Designing a minibinder against a Sphingobacterium DUF4142 domain-containing protein

Target, the DUF4142 domain-containing protein: MKRYLKYCFAVLGTVILFLPRISAQEANRDQEFLTKAVSSNQFEIALGTQALKQSENEEIKRYGQMLINDHTKVLEELQDAALAKKLVVPNGMEENQASILESLSVLSGADFDNAFKDVAVKTHESAIVLFENAANNLSDQEFRSWAAEKVPSLRNHLEQAKSLQVKSKSDTPSHSMKEDSIETL

Starting minibinder: SDRRDDRDDREMRIARIEIALMILDIEIDKLTKNSGNDPNPEDRIQIPLLQIMKSALQKLLQRLRAD

Modelled complex:
């Protein structure tokens, strides 16, 4: 009989230990998103600028202008959000992004247009993953809603990148768009 | 124009491509090591992107050296 009373003790503090860790982790997520999103938009603006300078393909140039216009607007909104939420805006691009832009800068003609298309496709796939994750996981509800709003535009940019008509590298227009130009170097 | 000027321009372009390839290899190596220690999804997307650029530059370099 008395042994049962020795095992009756209050369960203490289990709820209290939960709250502080969530708050610190949430603050880190919003800053991480902002940092990556600013860098991503700065890269897309620079990518579009290279299209205007280096491509003679009018479709590529129009796509590049769209990148500049749309990603400049998103970058401005991110900067406003950072100010309002007391987040740090990163200074400059990531090293791998700068390396891609330098690599594109030494290309011309079909080599540039093909690499530009591949880069635009991959970077928009990456941006969609980033913004979809943000839409579901950021701590700030307004920031989640804002990120969700950008996903349709990013998908449209991706589909337009995939649809870009680029010439094969040493291809001639006389018969076909064959890939034997790589082998005839 | 002078034939020497054309050769100098070609040699400068080759040197720029060689430097760009070296930098791409450094960045790929950094991300590969970080991916092994940190399962960052962005690193998984960035490595293929750098490899696309490396392939494009290697093909151009091969054509320029064959001239």

All structures and binding outcomes here come from computation, and none has been measured.

Q: What does p.Lys59Tyr, in the binder's second helix, do to the starting design?

A: Predicted affinity decreases, and the starting design remains the running best. Lys59 has no lasting contact with the target, yet with tyrosine there the model cannot place the binder reliably. No broken contact accounts for the result.

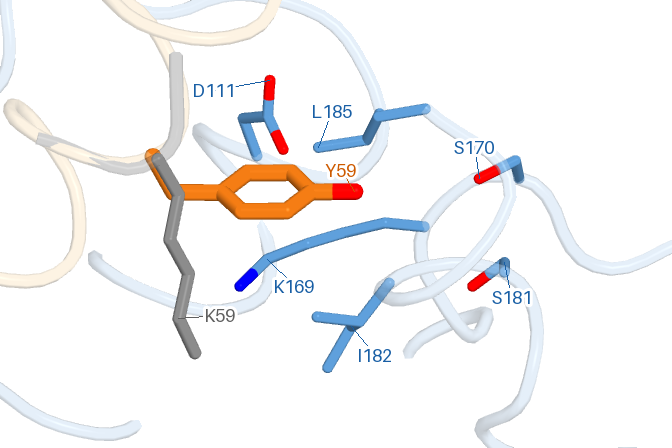
p.Lys59Tyr laid onto the earlier design's pose near target Asp111 and Lys169, with the old side chain gray, the new one orange and target residues blue. Dashes in these pictures mark polar contacts in a single prediction; the text follows the consensus of the predictions, so the two can differ.

Q: How does p.Leu49Ile, also in the second helix, compare?

A: It brings a predicted gain and becomes the running best. Both side chains rest against target Ile100, Val119, Lys122 and Thr123. Isoleucine is just as hydrophobic as leucine but branches nearer the backbone, so it may fit the same patch more snugly.

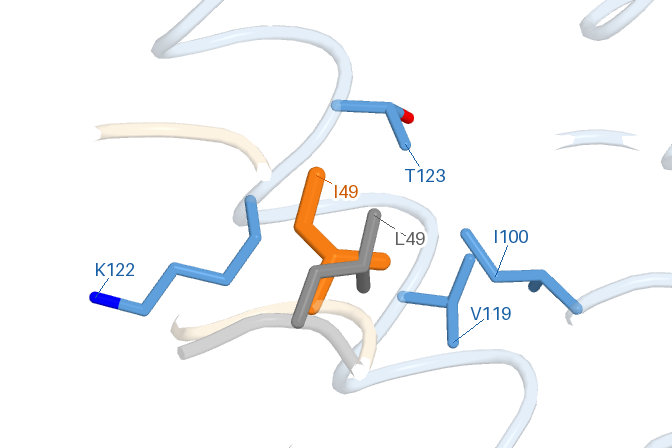
p.Leu49Ile with target Ile100, Val119, Lys122 and Thr123.

Q: What follows from p.Met53Trp, a turn further along that helix?

A: Predicted affinity decreases sharply, and the variant is set aside. Met53 nestles among target Ile100, Ser103, Leu104, Ala115 and Val119, whereas the tryptophan variant has no dependable bound arrangement. A rigid double ring is probably too large for a hollow that a flexible chain fills.

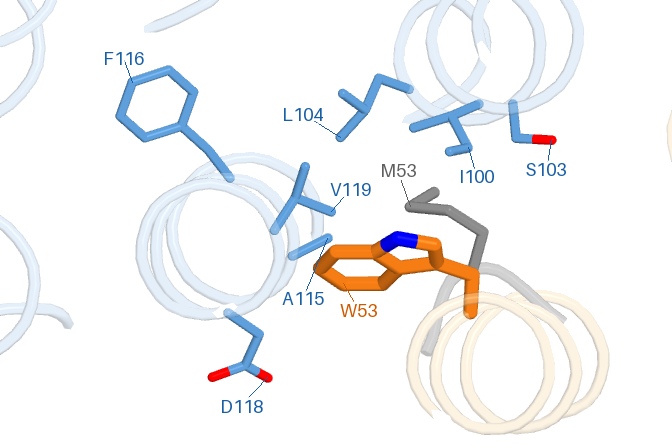
p.Met53Trp laid onto the earlier design's pose, with target Ile100, Ser103, Leu104, Ala115 and Val119.

Q: How does the design respond to p.Arg16Trp, in the first helix?

A: The substitution is computed to be strongly unfavorable and is not kept. Arg16 forms a salt bridge with target Glu102, hydrogen-bonds to Ser105 and leans on Val106. Tryptophan cannot supply the positive charge, which may be why the model no longer settles on a position for the binder.

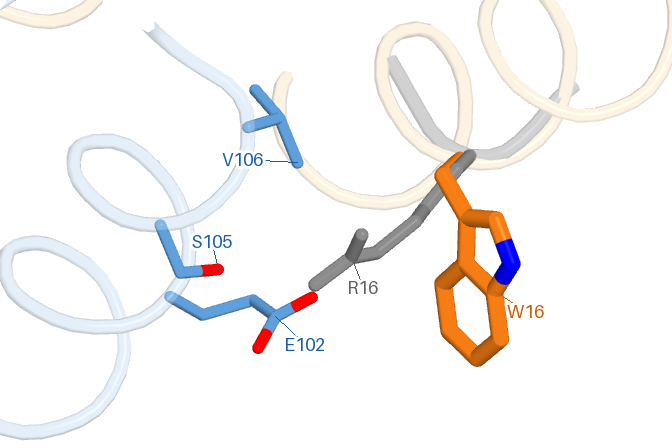
p.Arg16Trp laid onto the earlier design's pose, with target Glu102, Ser105 and Val106.

Q: What is the effect of p.Ile19Glu, in the same helix?

A: This variant is superior by the score and takes over as the running best. Neither residue touches the target consistently, and binder Ile52 even loses its contact with target Lys122, so the interface offers no explanation. Glutamate may simply suit this part of the binder better than a hydrophobic side chain.

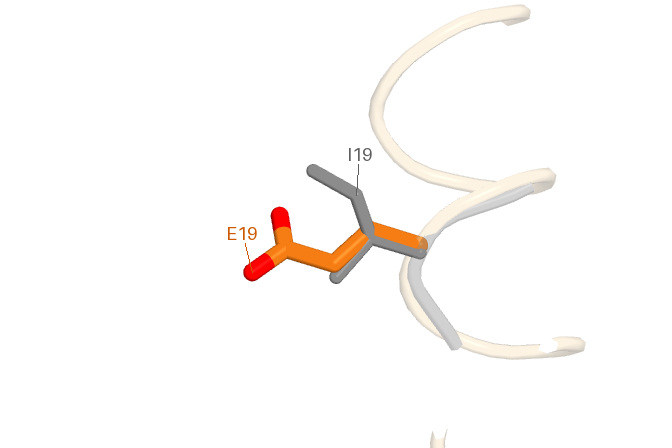
p.Ile19Glu, with no target residue near enough to be drawn.

Q: And p.Arg16Leu, in the design that now carries Ile49 and Glu19?

A: The result is a large predicted loss, so Arg16 stays. Leucine cannot reproduce arginine's bonds to target Glu102 and Ser105, and the binder's placement again becomes uncertain. Since a smaller hydrophobic residue fares poorly too, the missing charge and polar reach are a likelier cause than bulk alone.

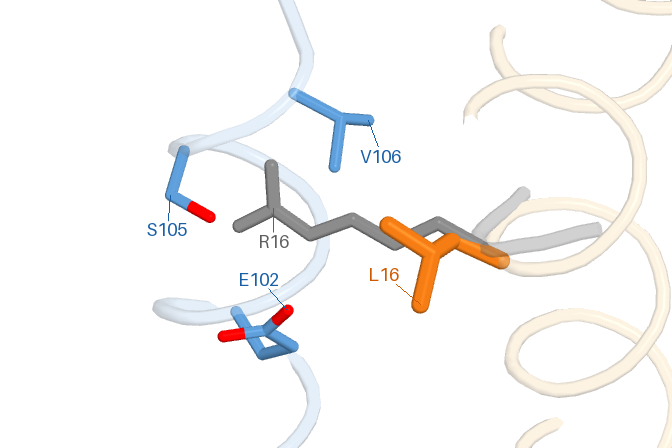
p.Arg16Leu laid onto the earlier design's pose, with target Glu102, Ser105 and Val106.

Q: What happens with p.Ala56Phe, in the second helix?

A: Predicted affinity is essentially unchanged, and the running best keeps its alanine. Ala56 only grazes target Leu107 and Ala115, while phenylalanine reaches Asn114, Ala115, Asp118 and Lys169. There is room for the ring, but these mostly polar neighbors probably offer it little reward.

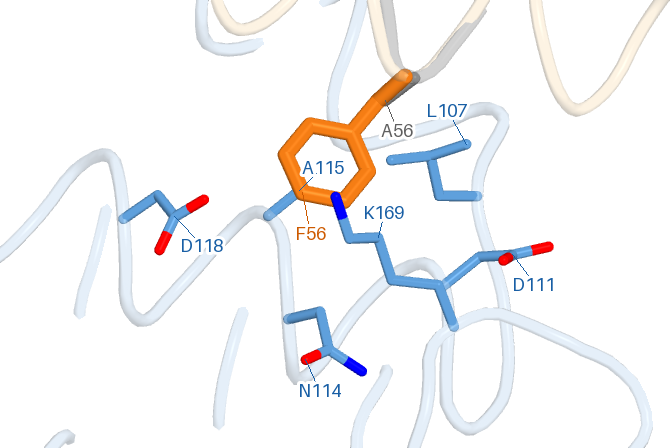
p.Ala56Phe with target Leu107, Asn114, Ala115, Asp118 and Lys169.

Q: Where does p.Met53Leu leave the design?

A: It is about level by the score, and methionine is retained. Leucine keeps the contacts with target Ile100, Ser103, Leu104 and Val119 but lets go of Ala115, while binder Ile52 regains target Lys122. The hollow seems to accept a nonaromatic hydrophobic side chain close to methionine's size.

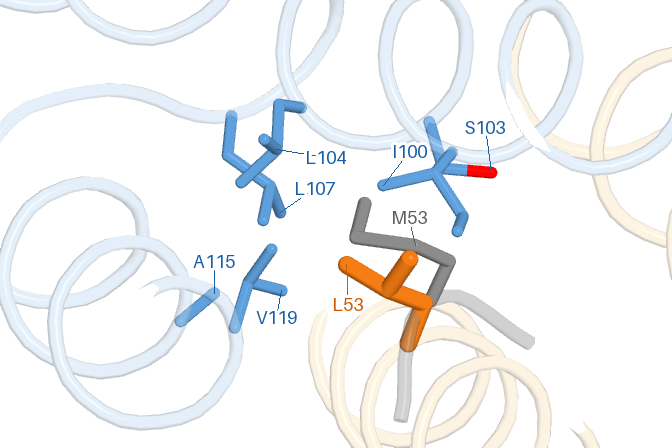
p.Met53Leu with target Ile100, Ser103, Leu104, Ala115 and Val119.

Q: What comes of p.Gln46Glu, earlier in the second helix?

A: The substitution is computed to be neutral and is not carried forward. Glutamate preserves glutamine's hydrogen bond to target Asn96 but brings a negative charge near target Glu94. Binder Ile52 again picks up target Lys122. Any repulsion is apparently mild or offset.

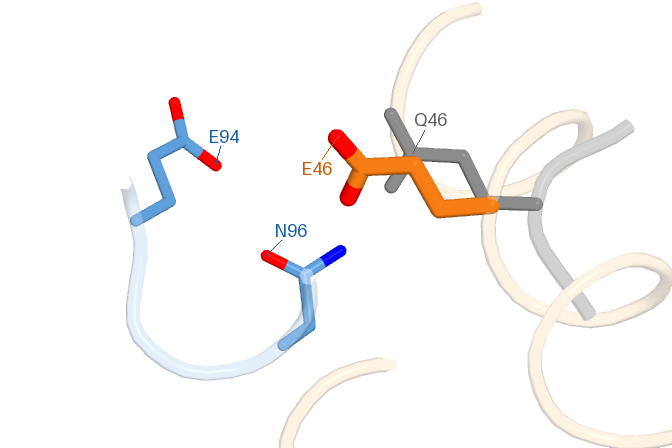
p.Gln46Glu with target Glu94 and Asn96.

Q: How does p.Leu57Met, in the second helix, fare?

A: The variant is less likely to bind, by the model, so Leu57 remains. Methionine adds target Val106 to leucine's partners, Ser103 and Leu107. Elsewhere, binder Ile52 gains target Lys122 and binder Arg63 moves away from the like charge of target Lys169, but binder Arg16 loses its bonds to target Glu102 and Ser105. The longer chain may disturb that neighboring anchor at a cost exceeding the benefits.

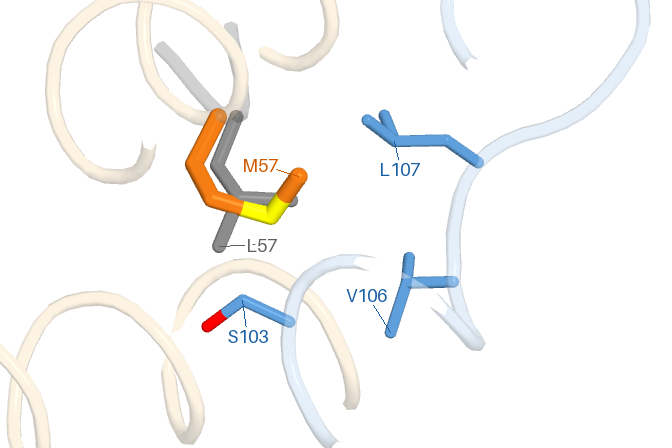
p.Leu57Met with target Ser103, Val106 and Leu107.

Q: What about p.Leu24Ile, in the first helix?

A: It gives a predicted loss and is dropped. Leu24 lies against target Ser99, whereas isoleucine merely brushes Ser103. Branching near the backbone probably shortens the useful reach here. The same exchange is favored at binder position 49, so its value depends on the local surface.

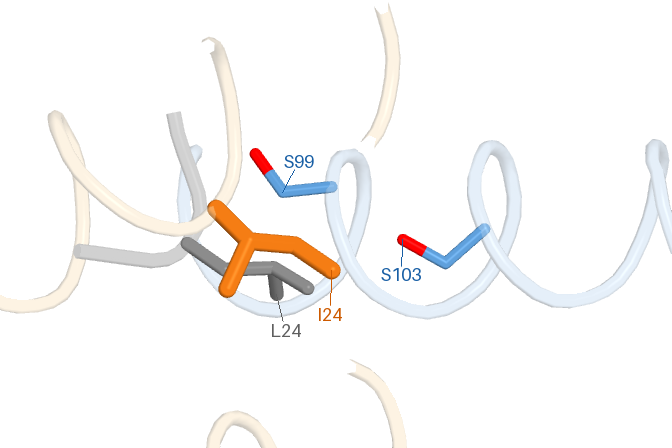
p.Leu24Ile with target Ser99 and Ser103.

Q: What does p.Arg63Phe do, near the end of the second helix?

A: It is far inferior by the score, and the running best stands. Arg63 makes a salt bridge with target Asp111, despite sitting near the positive Lys169. With phenylalanine, no convincing complex emerges, which suggests that the salt bridge helps hold this end of the helix in place.

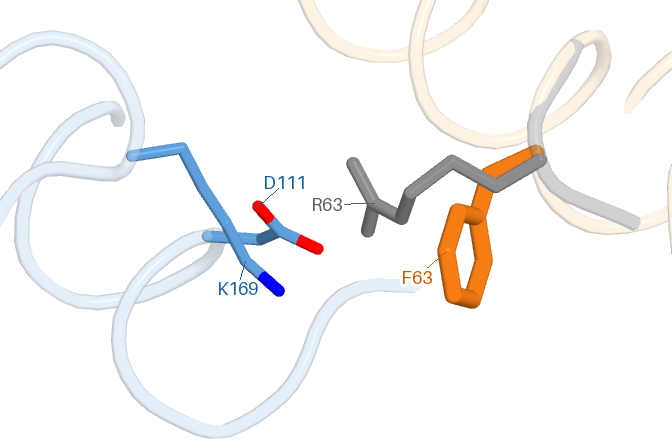
p.Arg63Phe laid onto the earlier design's pose, with target Asp111 and Lys169.

Q: How does p.Ala56Glu turn out?

A: Predicted affinity decreases steeply, so Ala56 is kept. In place of alanine's light touch on target Leu107 and Ala115, glutamate forms a salt bridge with Lys169 but sits close to the negative Asp111. Binder Lys59 also ends up near the like charge of target Lys169. Because the larger phenylalanine is tolerated here, charge is a likelier problem than size.

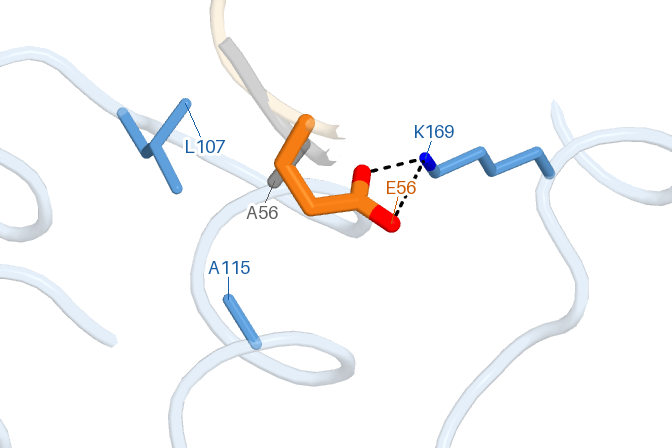
p.Ala56Glu with target Leu107, Ala115 and Lys169.

Q: What is the result of p.Glu27Ser, in the first helix?

A: The model finds neither gain nor loss, and Glu27 stays. Glutamate presses against target Glu95 and Asn96, though it shares the charge of Glu95. Serine removes that repulsion and hydrogen-bonds to target Ser99, but gives up the packing. These effects may roughly cancel.

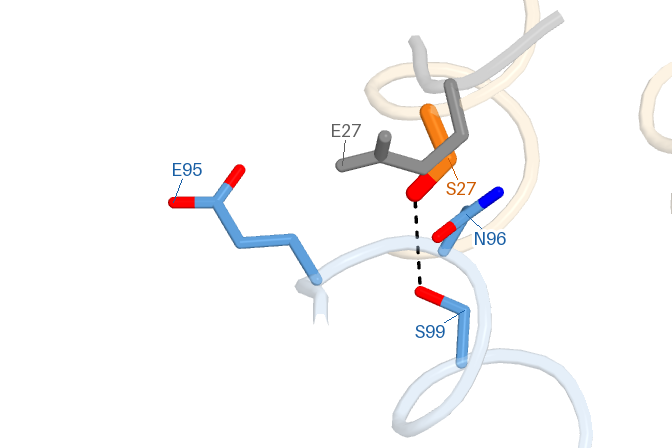
p.Glu27Ser with target Glu95, Asn96 and Ser99.

Q: What does p.Ala20Leu, in the same helix, change?

A: Predicted affinity increases greatly, making this variant the running best. Ala20 scarcely reaches target Ser103, but leucine packs against Glu102 and Val106, probably filling vacant space with hydrophobic surface. The helix's other contacts shift: binder Glu27 gains a hydrogen bond to target Ser99 and stops packing against Glu95, binder Leu24 leaves target Ser99, and binder Arg16 loses its bond to target Ser105. Arg16 keeps its salt bridge, which hints that this is its more important interaction.

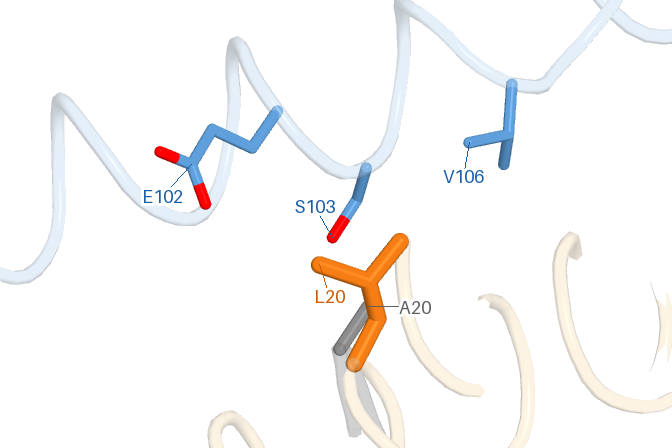
p.Ala20Leu with target Glu102, Ser103 and Val106.

Q: With Leu20 in place, what does p.Ile49Val do?

A: Predicted affinity holds steady, and Ile49 is retained. Valine meets the same target residues, Ile100, Val119, Lys122 and Thr123. Isoleucine and valine both branch next to the backbone and leucine does not, so that shape may matter more here than length.

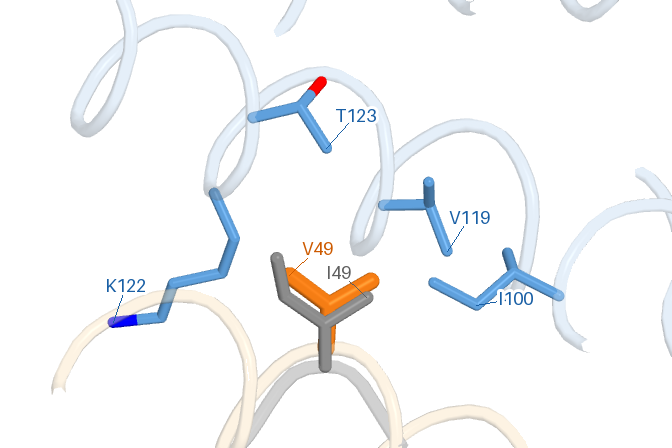
p.Ile49Val with target Ile100, Val119, Lys122 and Thr123.

Q: How does p.Met53Phe compare with the running best?

A: It is computed to be unfavorable and is left out. Phenylalanine keeps methionine's current partners, target Ile100, Ser103, Leu104 and Ala115, and adds Leu107 and Val119. Binder Pro48 also meets target Lys122, and binder Ala56 meets target Leu107. Extra contact need not mean a better fit: together with the tryptophan and leucine variants, this suggests that aromatic rings crowd the hollow.

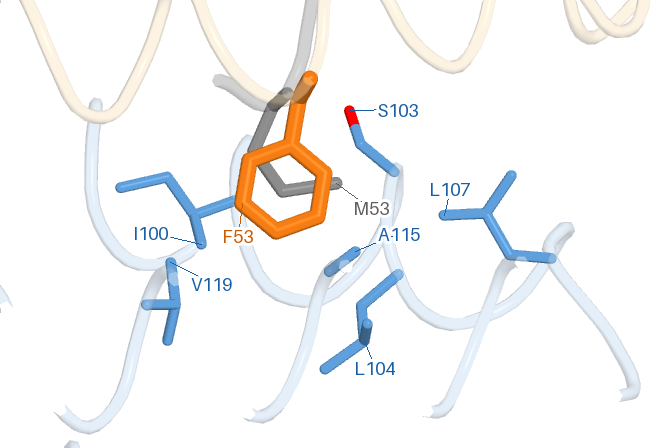
p.Met53Phe with target Ile100, Ser103, Leu104, Leu107, Ala115 and Val119.

Q: What is the effect of p.Pro48Ala, in the second helix?

A: The variant is more likely to bind, by the model, and becomes the running best. Pro48 has no persistent target contact, and alanine only skims target Lys122. However, binder Ile45 gains packing against target Lys122 and Glu125, while binder Leu50 loses target Asn96. Proline cannot donate a backbone hydrogen bond, so alanine may let the helix form more regularly and seat Ile45 better.

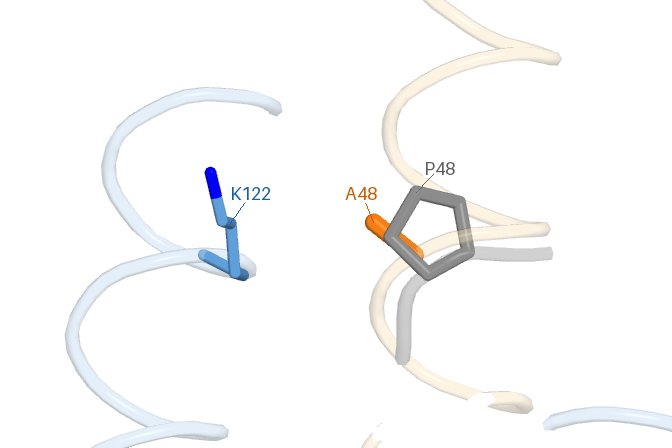
p.Pro48Ala with target Lys122.

The best design overall carries p.Ile19Glu + p.Ala20Leu + p.Pro48Ala + p.Leu49Ile. It is far superior to the start by the score, and its interface is modelled with confidence.

Final minibinder: SDRRDDRDDREMRIARIEELLMILDIEIDKLTKNSGNDPNPEDRIQIAILQIMKSALQKLLQRLRAD

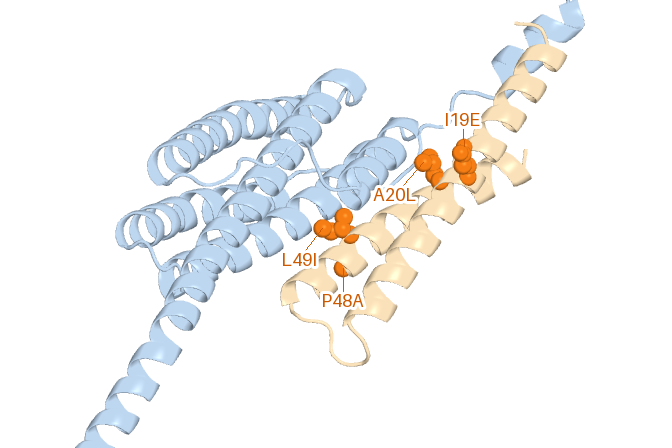
The whole final complex, with the target pale blue, the binder pale orange and the side chains that differ from the start as orange spheres.

The predictions favor a binder that lays nonaromatic hydrophobic side chains along the target's helices. Binder position 49 suits isoleucine or valine against target Ile100, Val119, Lys122 and Thr123, and position 53 suits methionine or leucine beside target Ile100, Ser103 and Leu104. Leucine is preferred at position 20, covering target Glu102 and Val106, and over the alternatives tried at 24 and 57. Binder Ile45, Leu50, Ile52 and Leu60 extend this surface, though none was varied.

Around that core, the predictions favor arginine at binder positions 16 and 63, paired with target Glu102 and Asp111. Binder Lys30 and Glu42 add untested salt bridges to target Glu95 and Lys36. Glutamate at 19 and alanine at 48 are favored despite little or no direct contact. The choices computed to be unfavorable, and so to avoid, include hydrophobic replacements for either arginine, aromatic rings at 53, a negative charge at 56 near target Asp111, and tyrosine at 59.